Side-chain swaps in a nanobody against an SbsA Ig-like domain-containing protein

The target is an SbsA Ig-like domain-containing protein from Pseudomonadota, and the sequence used may be one domain of it. The binder is a nanobody (VHH) of 123 residues.

Target sequence: MPVDPITATIIGSVVGSVIQEVNNLPPPSAPVPIEGVPRMLPENTLRGEMIVFSPTSAAVNGEMRMLAPGVQIRDPFNMVVLPGMLRQQVPVRYQTDPSGAISKVWVLSQREAAQP

Starting design: EVQLLESGGGEVQPGGSLRLSCAASGFTFSDSDLSWYRQAPGKQREWVSTIFDDGFISYAESVKGRFTISRDNAKNTLYLQMSSLRAEDTAVYYCAKIDDVKNGSPGDAKAYWGQGTLVTVKP

Computed backbone of the complex, before any changes:
């Protein structure tokens, strides 16, 4: 049953592409999952749609913002992630430090984003 | 001095296509993340798309599948190919370079903008 390495590589590459097409999975159009883990978010957070451009810069609701040094970003599973992992626009709640730079960010699941 | 100059705007029918260009100078183009923004009358400026220096591309959900950002590092030019245009795409379109300039106060991040190019989608 084993095929030669070149044929297996070609078949594997084609099968991977065909599997994605056969499964008819849409490209990820929602950058966040429907649900994350249960968690309590502080009430004194601000809300917006965020994309991160660099370790120090982002946009929230399309307006440029600074990220504080040591900004803590948590994904919908409450895991700490690097700012460079937020290269798509995602719904967030966030807090600012006394200088107004964004210091804490919670990336929201779709269910969390639907809450007021 | 950083300079960005947009061109290619105009009037188009719904469902039509336009290609915007942004000629850039005064910085190392290939090392920069570059973005398109737009501003419709009476609205705040809205992020549209970014192409990162490593080639990663991100789009606002409202334009995904209809707009394509690209760059030509040899010509120092950023492009936005727009297709399937809708009335809500009517706006002044800006290219932008956003730098990590320094630690400090809010708003210290430096953004460089062109003068913009108007896109009008007629009903």
């Amino acid at each position: 049953m084993p095929v030669d390495p070149i044929t297996a590589t070609i078949i594997g590459s084609v099968v991977g592409s065909v599997i994605q097409e056969v499964n008819n999975l849409p490209p990820p159009s929602a950058p966040v999952p429907i649900e994350g883990v249960p968690r309590m978010l502080p009430e004194n957070t601000l809300r917006g749609e965020m994309i991160v451009f660099s370790p120090t810069s982002a946009a929230v609701n399309g307006e440029m913002r600074m990220l504080a040094p040591g900004v803590q970003i948590r994904d919908p599973f409450n895991m700490v992630v690097l700012p460079g992992m937020l290269r798509q626009q995602v719904p967030v709640r966030y807090q600012t430090d006394p200088s107004g730079a964004i210091s804490k960010v919670w990336v929201l699941s779709q269910r969390e984003a639907a809450q007021p | 001095e950083v300079q960005l100059l947009e061109s290619g705007g105009g009037e188009v029918q719904p469902g039509g296509s336009l290609r915007l260009s942004c000629a850039a100078s005064g910085f190392t183009f290939s090392d920069s993340d570059l973005s398109w923004y737009r501003q419709a009358p009476g609205k705040q400026r809205e992020w549209v798309s970014t192409i990162f220096d490593d080639g990663f591309i991100s789009y606002a959900e409202s334009v995904k599948g209809r707009f394509t950002i690209s760059r030509d590092n040899a010509k120092n030019t950023l492009y936005l190919q727009m297709s399937s245009l809708r009335a809500e795409d009517t706006a002044v379109y800006y290219c932008a370079k956003i730098d990590d300039v320094k630690n400090g106060s809010p708003g210290d991040a430096k953004a460089y903008w062109g003068q913009g190019t108007l896109v009008t989608v007629k009903p």

The site on the target comprises strand residues I51, V52, F53, S54, S57, A59 and M64 to M66, with loop residues S29 to P31, T56, N61, G62 and R87 to Q89. All structures and binding outcomes here are computed rather than measured. Numbering is sequential along each chain, not by an antibody scheme, and residues below are the binder's unless marked as the target's. Each mutant is made from the running best, initially the starting design.

1. Taken on its own, D54->G appears to disfavor predicted binding, and it is not kept. The swap removes a carboxylate from CDR2 and loosens the backbone. Neither design can be placed reliably on the target, so contacts do not explain the difference.

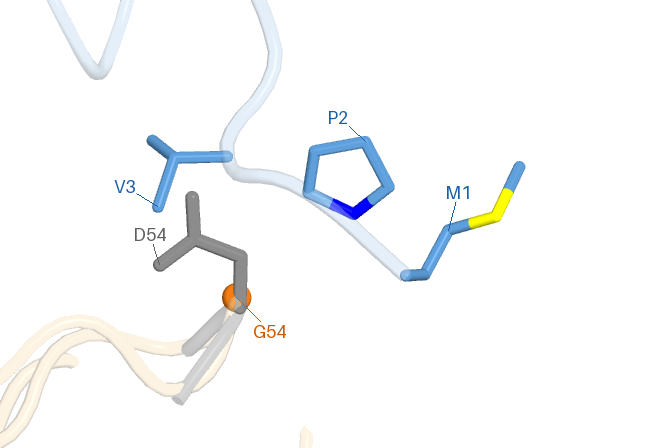
D54->G with the old binder laid onto the new pose, showing the old side chain in gray, the new residue in orange and target M1, P2 and V3 in blue. In every panel, a dashed line is a polar contact in that particular model; the discussion ignores those that don't recur across predictions.

2. In silico, L34->M + F52->W should greatly raise affinity for the target, and this mutant becomes the running best. A defined pose appears, in which W52 of CDR2 hydrogen-bonds to the backbone of target F53 and lies against target F53 and R87. An indole suits both aromatic and arginine neighbors. M34 in CDR1 makes no lasting target contact but could act through the nanobody's fold, so neither swap alone can be credited.

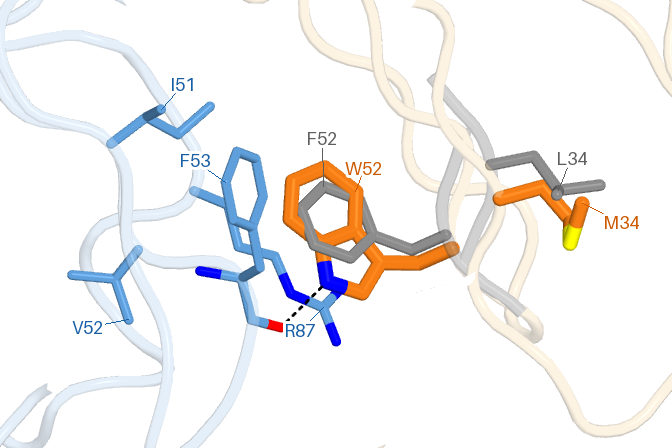
F52->W and L34->M, with target I51, V52, F53 and R87.

3. With F56->R, predicted binding worsens sharply. F56 in CDR2 rests against target R87, whereas the mutant has no reliable pose. The likely cause is that a ring suited to a guanidinium group gives way to a repelling positive charge. F56 stays.

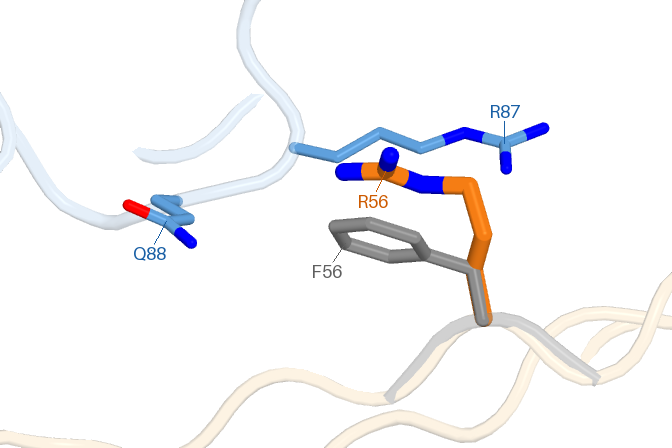
F56->R laid onto the earlier design's pose, with target R87 and Q88.

4. D33->H is predicted to strengthen the interaction with the target, and it is carried forward. Both side chains at this CDR1 position only graze target F53, but the pose shifts. Framework W47 leaves target F53 and G62 for target Q88, Y59 gains a backbone hydrogen bond to that glutamine, and V101 meets target M66. The benefit may come from this reseating rather than from any contact of the histidine.

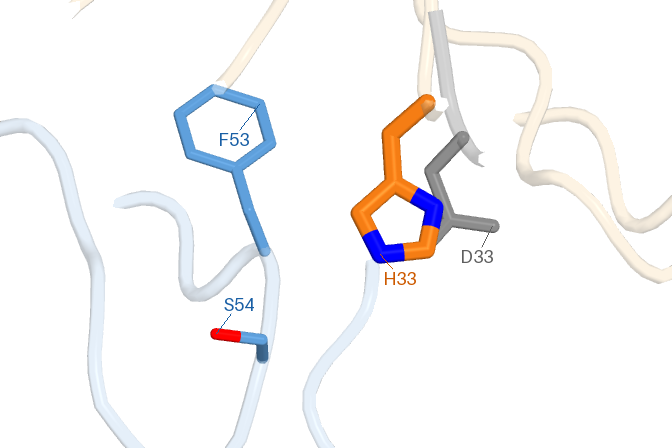
D33->H, with target F53 and S54.

5. Set against the running best, the D54->F + V101->Y mutant is far inferior in computed binding and is dropped. Beforehand, D54 forms a salt bridge with target R87, while V101 in CDR3 touches target M66 and makes a backbone hydrogen bond to target T56. Afterward, no dependable pose remains. The lost charge pair, crowding by the new rings, or both could be responsible.

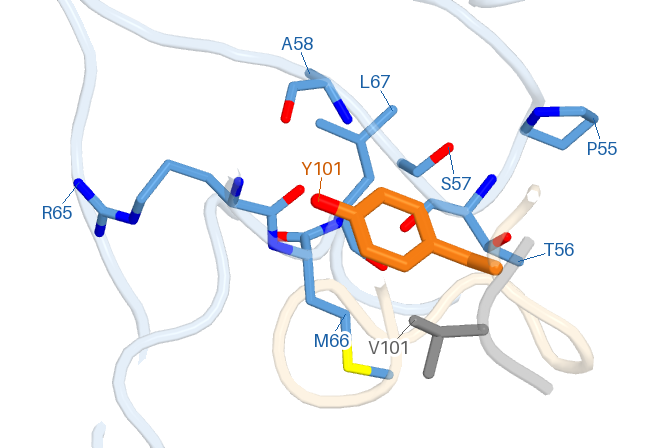
V101->Y laid onto the earlier design's pose, with target residues including T56, S57, R65 and M66.

6. Taken on its own, F56->W appears to be binding-neutral in the model. Tryptophan leans on target R87 as phenylalanine does, suggesting that either aromatic face serves and that the larger one adds little. The running best keeps F56.

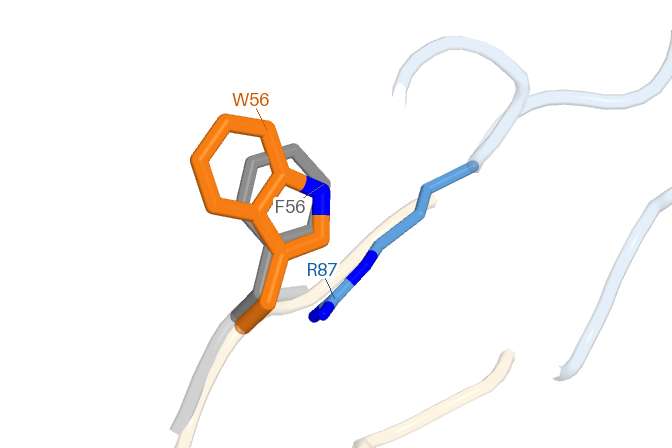
F56->W, with target R87.

7. In silico, S35->G + T50->I should greatly lower affinity, and the pair is discarded. In the running best, S35 of CDR1 brushes target F53 and T50 of CDR2 packs against it, but the mutant's placement is uncertain. Glycine may loosen the surface that receives this ring, or isoleucine may crowd it, and the two effects cannot be separated.

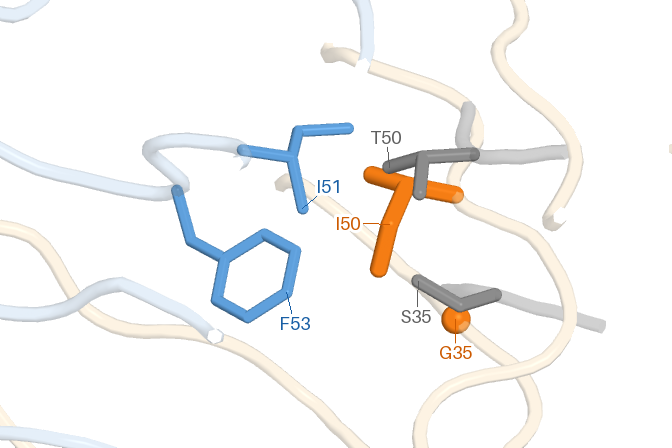
T50->I and S35->G, with target I51 and F53.

8. With Y59->T, predicted binding holds. This CDR2 position hydrogen-bonds to target Q88 through its backbone, which probably explains why the ring is dispensable. P106 in CDR3 loses its contacts with target M66, G100 and A101 at no evident cost. Y59 is retained.

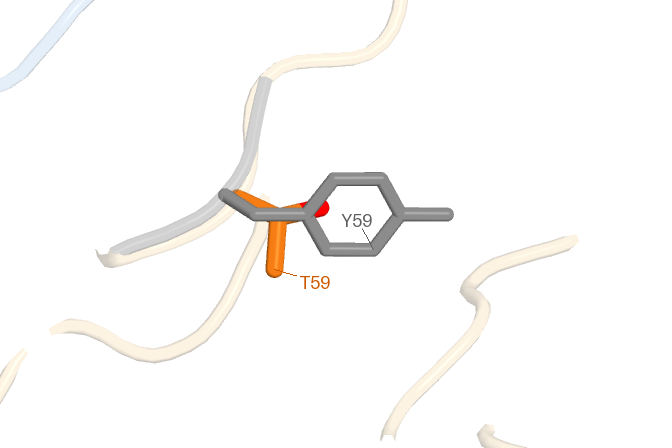
Y59->T, with no target residue close enough to be drawn.

9. S105->G is expected to leave the strength of the interaction essentially alone. S105 in CDR3 only skims target M66, and glycine has no stable contact. V101 and P106 also let go of target M66, and V101 loses its bond to target T56, so these contacts seem to contribute little. The swap is not adopted.

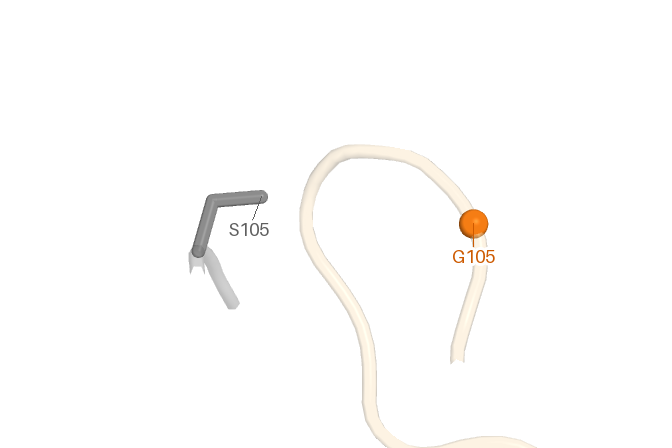
S105->G with the old binder laid onto the new pose and no target residue near enough to be drawn.

10. Set against the running best, the D100->G + G104->D mutant is far inferior in predicted binding and is set aside. In CDR3, D100 hydrogen-bonds to target S54 and G104 lightly touches target M66, but neither replacement holds a contact. W47 and Y59 also lose target Q88, and V101 loses target T56. Moving both a glycine and a charge may reshape the loop, though either swap could dominate.

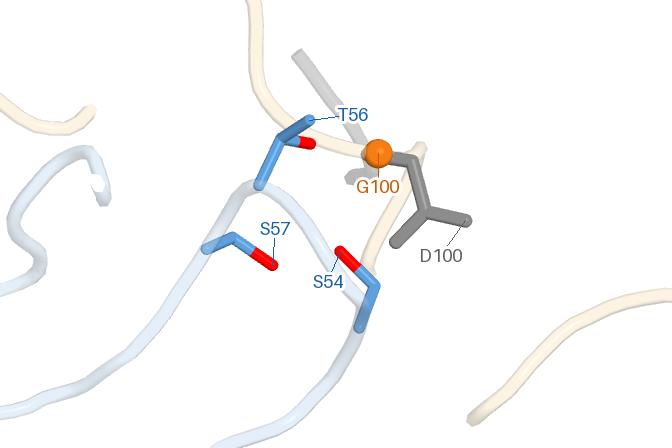
D100->G, with target S54, T56 and S57.

11. Taken on its own, S35->V appears neutral for computed binding. Valine meets target F53 more fully than serine does, while P106 comes away from target M66, G100 and A101. A small hydrophobic group seems to fit here without net benefit, and S35 stays.

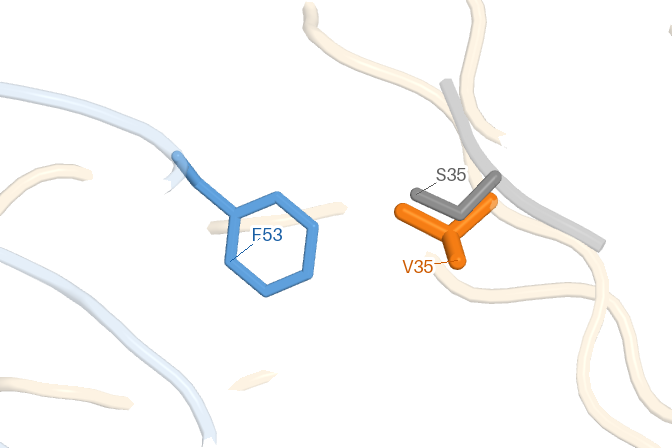
S35->V, with target F53.

12. In silico, S35->M should lower affinity substantially, and it is rejected. Methionine contacts target S54 and P55 instead of target F53, and the pose moves. W52 loses its hydrogen bond to target F53, Y59 loses its bond to target Q88, and W47 trades target Q88 for target F53. A space that accepts serine or valine is probably too short for methionine.

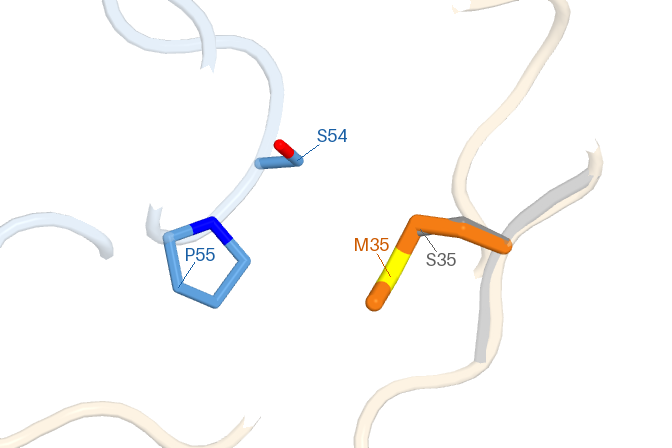
S35->M with the old binder laid onto the new pose, showing target S54 and P55.

13. With A109->W, modelled binding worsens greatly. A109 in CDR3 nestles against target M64, R65 and M66, whereas tryptophan touches target S57, M64 and M66. H33 and W47 gain packing against target F53, but W47 and Y59 part from target Q88, and V101 from target T56. The bulky ring plausibly levers the binder out of register, and alanine is kept.

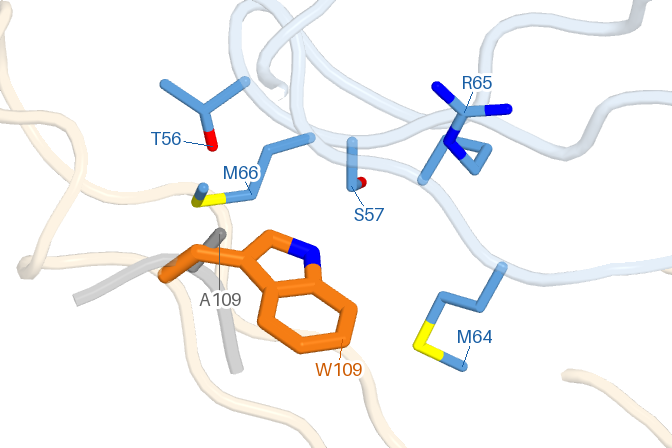
A109->W with the old binder laid onto the new pose, showing target T56, S57, M64, R65 and M66.

14. A109->T is predicted to leave the interaction much as it is. Threonine keeps alanine's contacts with target M64, R65 and M66, so this patch apparently tolerates a modest increase in size. The running best is unchanged.

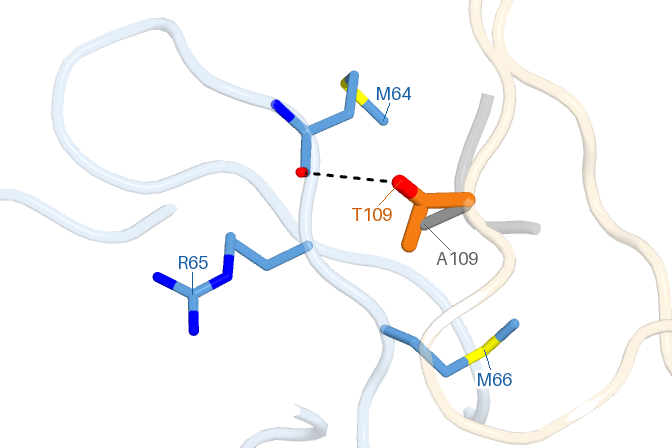
A109->T, with target M64, R65 and M66.

15. Set against the running best, the V101->G mutant is superior in predicted binding and takes its place. Glycine gives up valine's contacts with target T56 and M66, and P106 loses target M66 and G100. D100 now makes a backbone hydrogen bond to target T56 and packs against target S54 instead of hydrogen-bonding to it, while A109 gains target S57. Added flexibility may let CDR3 settle more favorably.

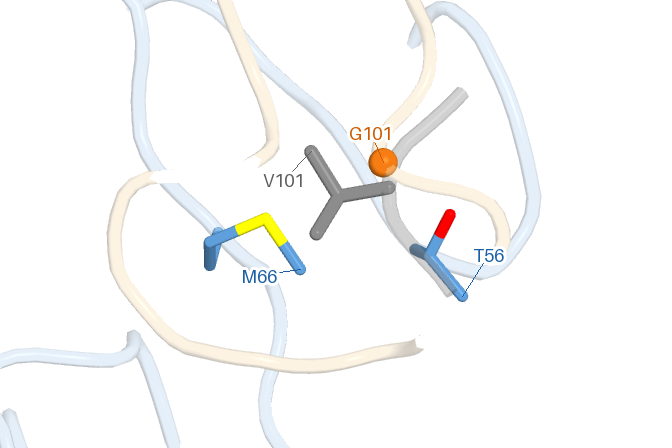
V101->G, with target T56 and M66.

16. Taken on its own, W52->F appears to be binding-neutral in the prediction, and W52 stays. Phenylalanine lacks the hydrogen bond to target F53 but lies against target I51, F53 and R87. H33 and Y37 gain packing against target F53 and G62, respectively, and S58 exchanges its hydrogen bond to target Q88 for packing. D100 loses its bond to target T56, and A109 leaves target S57. The indole is evidently dispensable in this background, so either M34 matters in mutant 2 or the later swaps compensate.

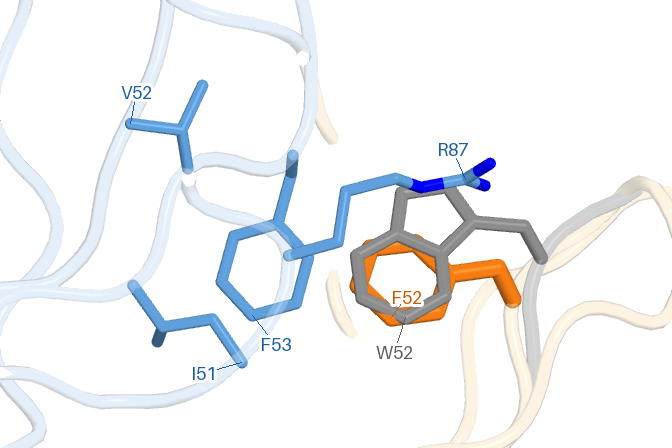
W52->F, with target I51, V52, F53 and R87.

17. In silico, T50->Y + D108->L should lower affinity steeply, and neither swap is kept. T50 sits against target F53 and D108 in CDR3 just reaches target M66, whereas the mutant has no trustworthy pose. As in mutant 7, a larger residue at position 50 may crowd target F53, but the accompanying swap could equally be responsible.

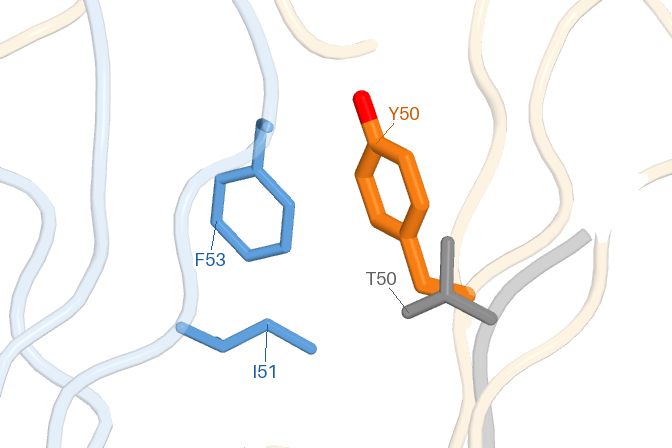
T50->Y, with target I51 and F53.

18. With F56->K, predicted binding worsens, and F56 remains. Lysine still lies along target R87 but brings a like charge close to it, and S58 loses its hydrogen bond to target Q88. Charge repulsion would account for both lysine and arginine faring poorly where two aromatic residues are accepted.

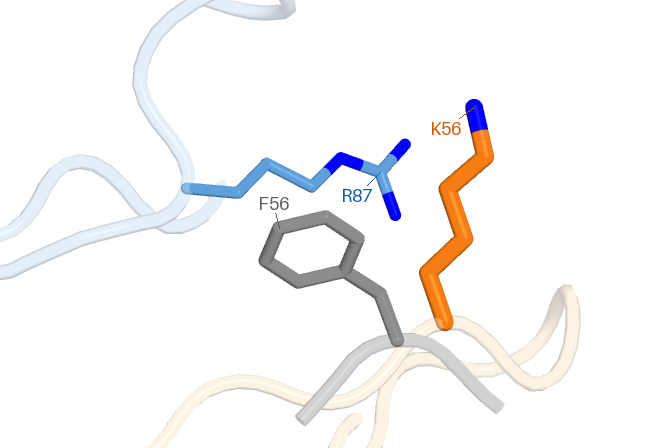
F56->K, with target R87.

The best design overall is mutant 15, which carries D33->H + L34->M + F52->W + V101->G. It is predicted to bind far better than the start, and its interface is modelled with confidence.

Final design: EVQLLESGGGEVQPGGSLRLSCAASGFTFSDSHMSWYRQAPGKQREWVSTIWDDGFISYAESVKGRFTISRDNAKNTLYLQMSSLRAEDTAVYYCAKIDDGKNGSPGDAKAYWGQGTLVTVKP

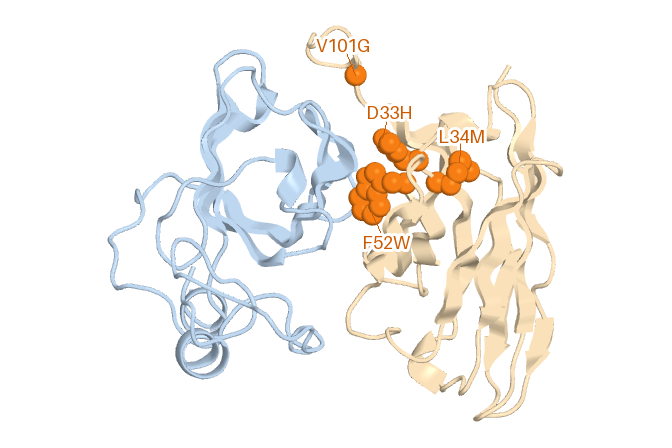
The whole final complex, with the target in pale blue, the binder in pale orange and side chains that differ from the start as orange spheres.

The predictions favor a binder whose CDR2 gathers around target F53 and R87. This means an aromatic residue at 52 against both, another at 56 against the arginine, and probably an aspartate at 54 to pair with its charge. Phenylalanine or tryptophan serves at either aromatic position. Beside target F53, the favored designs have threonine at 50, serine or valine at 35, and histidine rather than aspartate at 33, along with M34, whose separate effect is untested. W47, S58 and the backbone of residue 59 engage target Q88, and framework E61 meets target S29 to P31.

In CDR3, I98 and A111 cover target M64, and D100 meets target S54 and T56. The predictions favor glycine at 101 and a small residue, alanine or threonine, at 109. They disfavor positive charge at 56, a long side chain at 35, a bulky ring at 109 and glycine at 54. Enlarging T50 or removing D100 also looks unfavorable, although that evidence comes only from paired swaps.